# Antibody Fv mutants against a Stenotrophomonas response regulator

The target was a two-component system response regulator from Stenotrophomonas, possibly a single domain of it: MSTPIRVLLVEDQEDLRELLADVIQGAGAEVRTAETANAAMALLREGYRCDVLFSDIHMPGTLSGADLASYVQRTLPEATVILASGHPRFQLAPLPAGTLFLQKPFRLNQFMELIQPRA

The starting design was an antibody Fv: VH: DVKLVESGGGLVKPGGSLKLSCAASGFTFSKYAMSWVRQTPEKRLEWVAIISYDGSKKYYSDSVKGRFTISRDNAKNTLYLQMSSLKSEDTAMYYCTRMLMLGRLLLAMDYWGQGTSVTVSS VL: DIQMTQSPASLSASVGETVTITCRASGNIKLRLAWYQQKQGKSPQLLVYNTFFMSDGVPSRFSGSGSGTQYSLKINSLQPEDFGSYYCQHLYNYPWTFGGGTKLEIK

The site comprised a helical face of the target (D15, L16, E18, L19, L20, D22, V23, G26 and A27), a loop (P105, F106 and R107) and the helix following it (L108, N109 and F111). Residues are numbered sequentially along each chain, not by an antibody convention. All structures and outcomes were computed, and none was measured. Each mutant was built from and compared with the working design, the best one up to that point.

## CDR-L1 and CDR-L2

Light-chain L31R+F53L ranked far worse than the starting design. L31 in CDR-L1 had lain against target D15, L16 and L19, and F53 in CDR-L2 against target F106, R107 and L108. The mutant could not be placed reliably. A charge beside two leucines or the loss of the aromatic ring could each have been responsible.

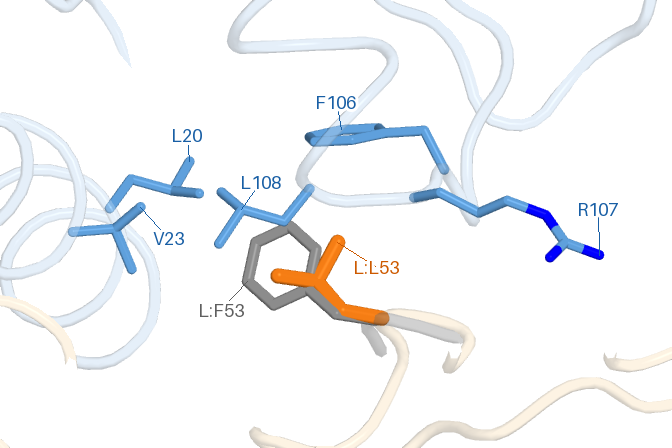
Light-chain F53L, laid onto the earlier design's pose, with target L20, V23, F106, R107 and L108 (old side chain gray, new one orange, target residues blue). Here and below, any dashes link polar atoms that lie close in one sampled model; the discussion ignores those that don't recur across predictions.

Light-chain D56E left the ranking essentially unchanged and was not kept. The CDR-L2 aspartate had only grazed target R107 and N109, and the longer glutamate made no persistent contact, so little seemed to be at stake.

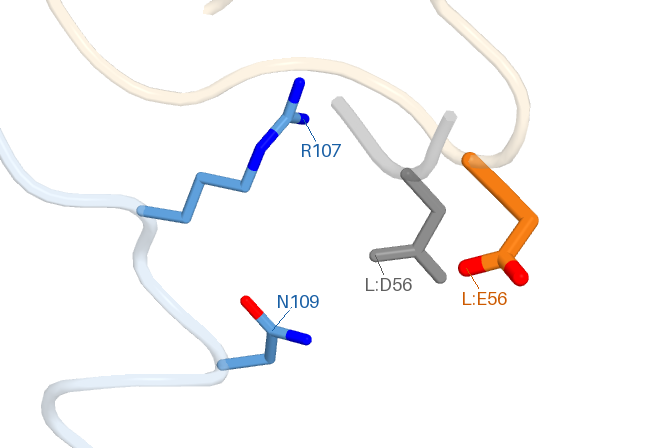
Light-chain D56E with target R107 and N109.

## Around target A27 and L108

With heavy-chain L102M, predicted affinity was much lower. This CDR-H3 leucine had covered target V23, G26 and A27, a patch of small residues, and the methionine mutant had no dependable binding geometry. Since both side chains are hydrophobic, leucine's compact, branched shape may have been what mattered.

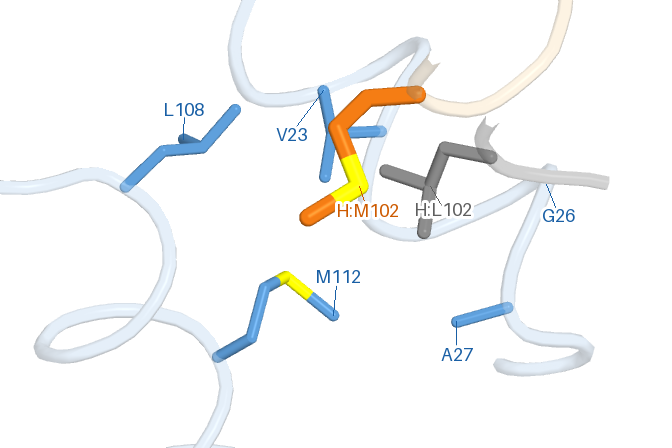
Heavy-chain L102M with target V23, G26, A27, L108 and M112.

Light-chain N28G+Y49R also ranked far lower. N28 in CDR-L1 had just brushed target D15, while framework Y49 had rested on target L108. The mutant's position was uncertain. Replacing a ring with a charge beside a leucine was a plausible cause, although glycine could also have loosened CDR-L1.

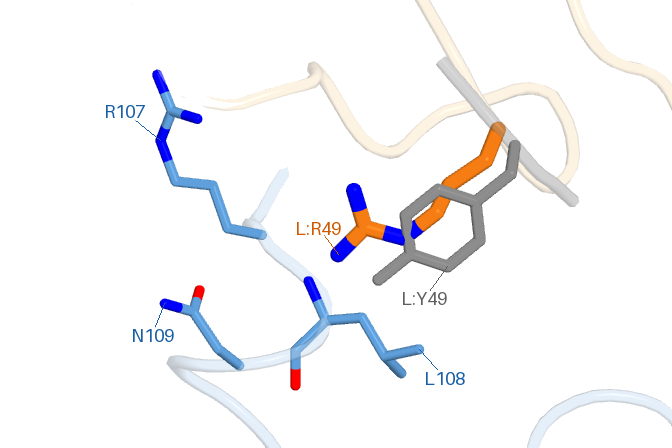
Light-chain Y49R with target R107, L108 and N109.

## The helical face from target D15 to D22

Light-chain F52I ranked about level with the working design and was set aside. The CDR-L2 phenylalanine had contacted target L16 and L19, whereas isoleucine made only glancing contact with target L16, P105 and F106. The ring thus appeared dispensable.

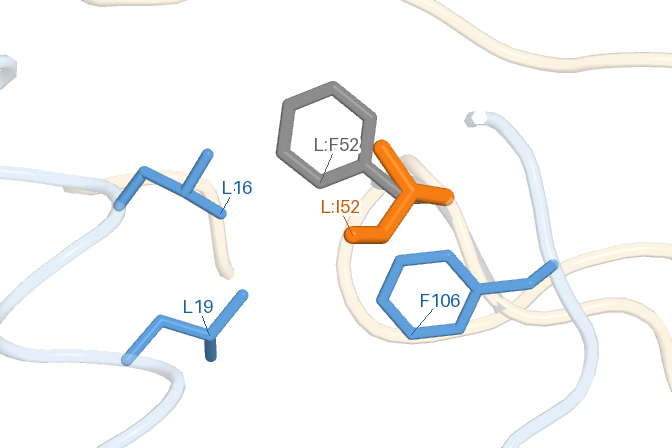
Light-chain F52I with target L16, L19 and F106.

Predicted affinity fell sharply with light-chain R32L. In CDR-L1, R32 had both leaned on target L19 and formed a salt bridge with target D22. No trustworthy complex emerged for the mutant. Leucine could supply nonpolar surface but could not pair with the aspartate, which probably explained the loss.

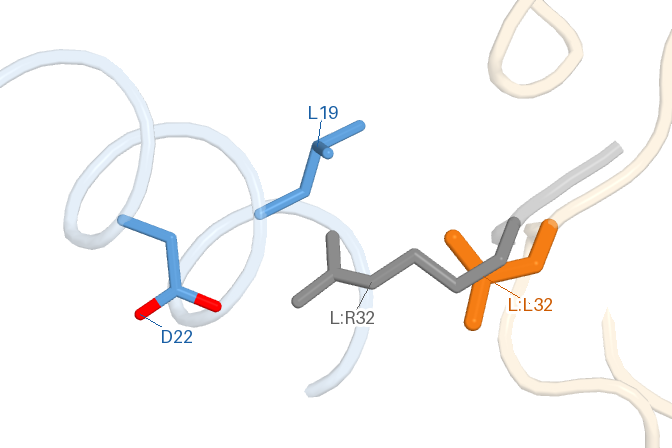
Light-chain R32L with target L19 and D22.

Heavy-chain L105F ranked far below the working design. The CDR-H3 leucine had sat against target D22, and with phenylalanine the orientation of the Fv was unresolved. A rigid, larger ring may have fitted poorly so close to the helix.

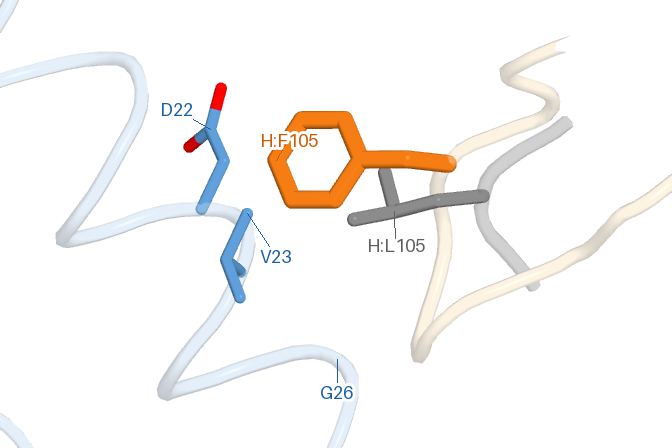
Heavy-chain L105F, laid onto the earlier design's pose, with target D22, V23 and G26.

The combination heavy-chain L105I + light-chain L31M ranked worse. It altered the leucine beside target D22 and the one spanning target D15, L16 and L19, and yielded no reliable placement. Both mutations preserved hydrophobicity, suggesting that shape mattered at one or both positions.

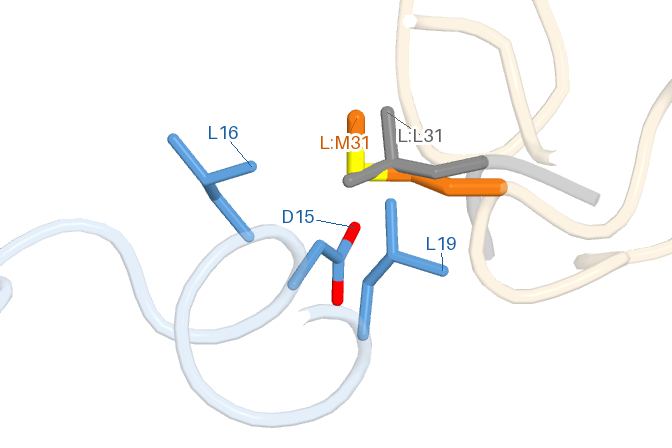
Light-chain L31M with target D15, L16 and L19.

## CDR-H3 and the CDR-L2 region

For heavy-chain L102Y + light-chain F53V, predicted affinity was far lower. Tyrosine added bulk where leucine had met target V23, G26 and A27, and valine removed the ring that had met target F106, R107 and L108. The modelled complex was too uncertain to assign new contacts. The outcome was consistent with a preference for leucine at heavy-chain 102, but did not separate the two mutations.

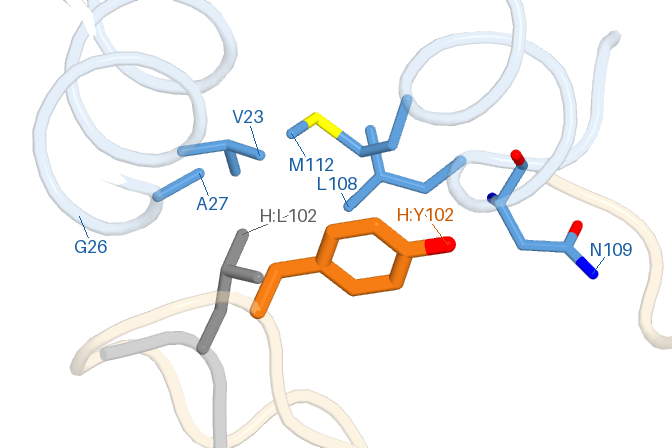
Heavy-chain L102Y with target V23, G26, A27, L108, N109 and M112.

Light-chain F52Y ranked lower. Phenylalanine had faced target L16 and L19, and the tyrosine mutant could not be positioned with confidence. Because isoleucine had been tolerated, the likely difficulty was the added hydroxyl, which brought length and polarity to a nonpolar patch.

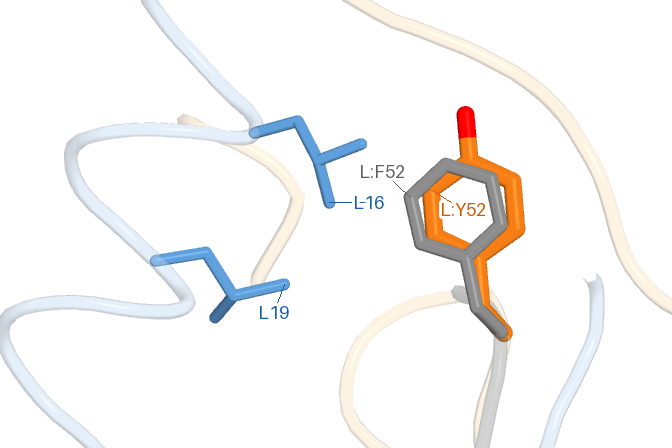
Light-chain F52Y with target L16 and L19.

Light-chain M54I ranked higher and became the working design. This CDR-L2 position lay against target R107 both before and after, so the contacts did not explain the gain. The less flexible, β-branched isoleucine may have steadied the loop.

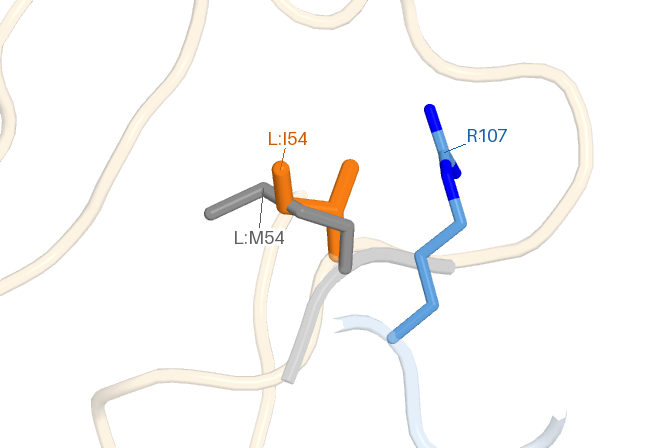
Light-chain M54I with target R107.

Adding heavy-chain L107F + light-chain Y49F raised predicted affinity, and both mutations were carried forward. In CDR-H3, L107 had made no consistent contact, whereas phenylalanine lightly reached target V23 and L108. Light-chain F49 kept the tyrosine's contact with target L108 without the hydroxyl. Either mutation could have improved the nonpolar fit around that leucine, and neither was tested alone.

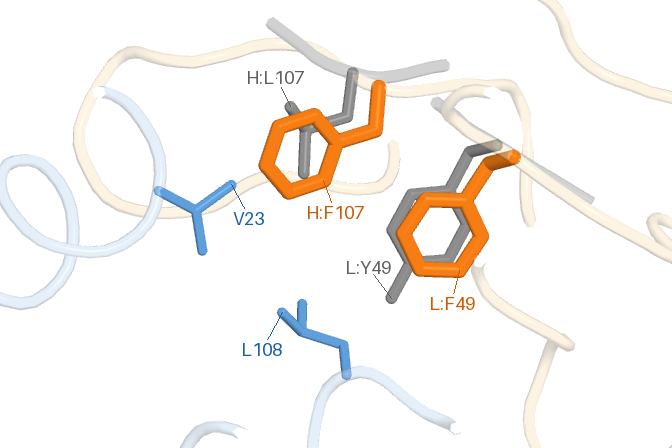
Light-chain Y49F and heavy-chain L107F with target V23 and L108.

Light-chain F52I, tested on this updated background, ranked better and joined the working design. Here phenylalanine had contacted target L16, and isoleucine lay against target L19 instead. As the same mutation had been neutral earlier, its benefit seemed to depend on the intervening mutations, perhaps through a small shift in how CDR-L2 sat.

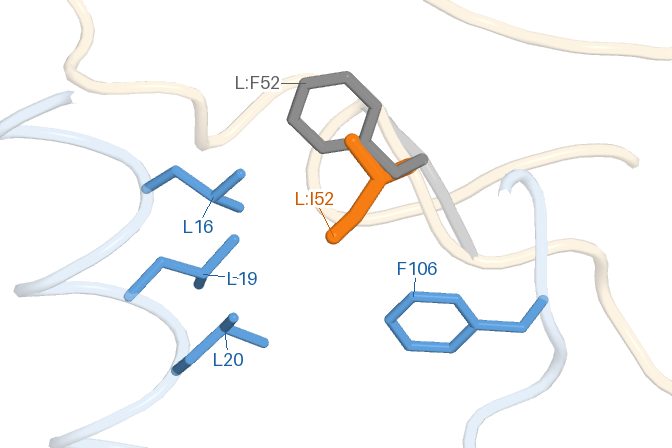
Light-chain F52I with target L16, L19, L20 and F106.

Light-chain N50F made no clear difference to the ranking and was not retained. The CDR-L2 asparagine had contacted target L19, and phenylalanine reached both target L19 and V23. Elsewhere, heavy-chain L105 gained contact with target V23, while light-chain K30 lost its packing against target D15. These changes may have offset each other.

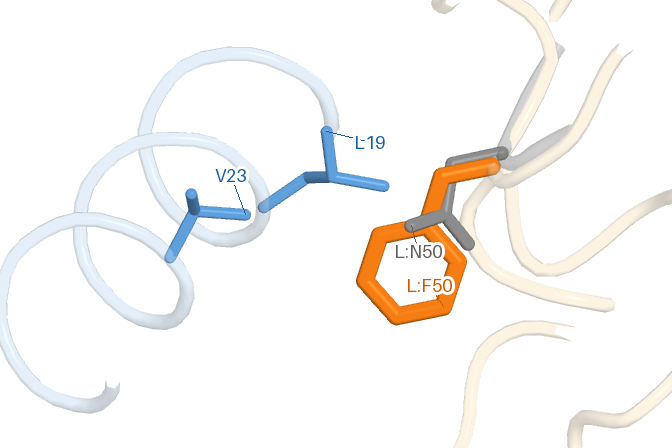
Light-chain N50F with target L19 and V23.

## The complete interface

The best design carried heavy-chain L107F and light-chain Y49F+F52I+M54I: VH: DVKLVESGGGLVKPGGSLKLSCAASGFTFSKYAMSWVRQTPEKRLEWVAIISYDGSKKYYSDSVKGRFTISRDNAKNTLYLQMSSLKSEDTAMYYCTRMLMLGRLLFAMDYWGQGTSVTVSS VL: DIQMTQSPASLSASVGETVTITCRASGNIKLRLAWYQQKQGKSPQLLVFNTIFISDGVPSRFSGSGSGTQYSLKINSLQPEDFGSYYCQHLYNYPWTFGGGTKLEIK

It ranked far better than the starting design, and its interface was predicted with moderate confidence. Contacts around the target loop were more extensive than at the start. Light-chain I54 and S63 met target P105, I54 formed a backbone hydrogen bond with target F106, and light-chain D56 hydrogen-bonded to target N109.

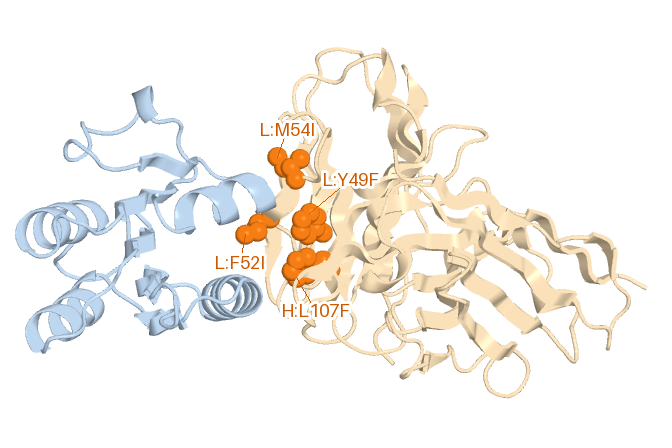
The whole final complex, with the target pale blue, the binder pale orange and the side chains that differ from the start as orange spheres.

Along the target helix, the predictions favored leucine at heavy-chain 102, over target V23, G26 and A27, and at heavy-chain 105, beside target D22. They also favored arginine at light-chain 32, paired with target D22. Light-chain K30 formed another salt bridge, with target E18, but was never varied. Target L19 was best served by a largely nonpolar cluster that included light-chain L31 and, once the other mutations were present, I52.

Around target P105 to L108, the predictions favored isoleucine at light-chain 54 and phenylalanine at light-chain 49 and 53 and heavy-chain 107, although the evidence for these rings came only from double mutants. They argued against removing the charge at light-chain 32, adding a hydroxyl at light-chain 52, or reshaping the two contacting CDR-H3 leucines and, less certainly, against placing arginine beside the target's leucines at light-chain 31 or 49.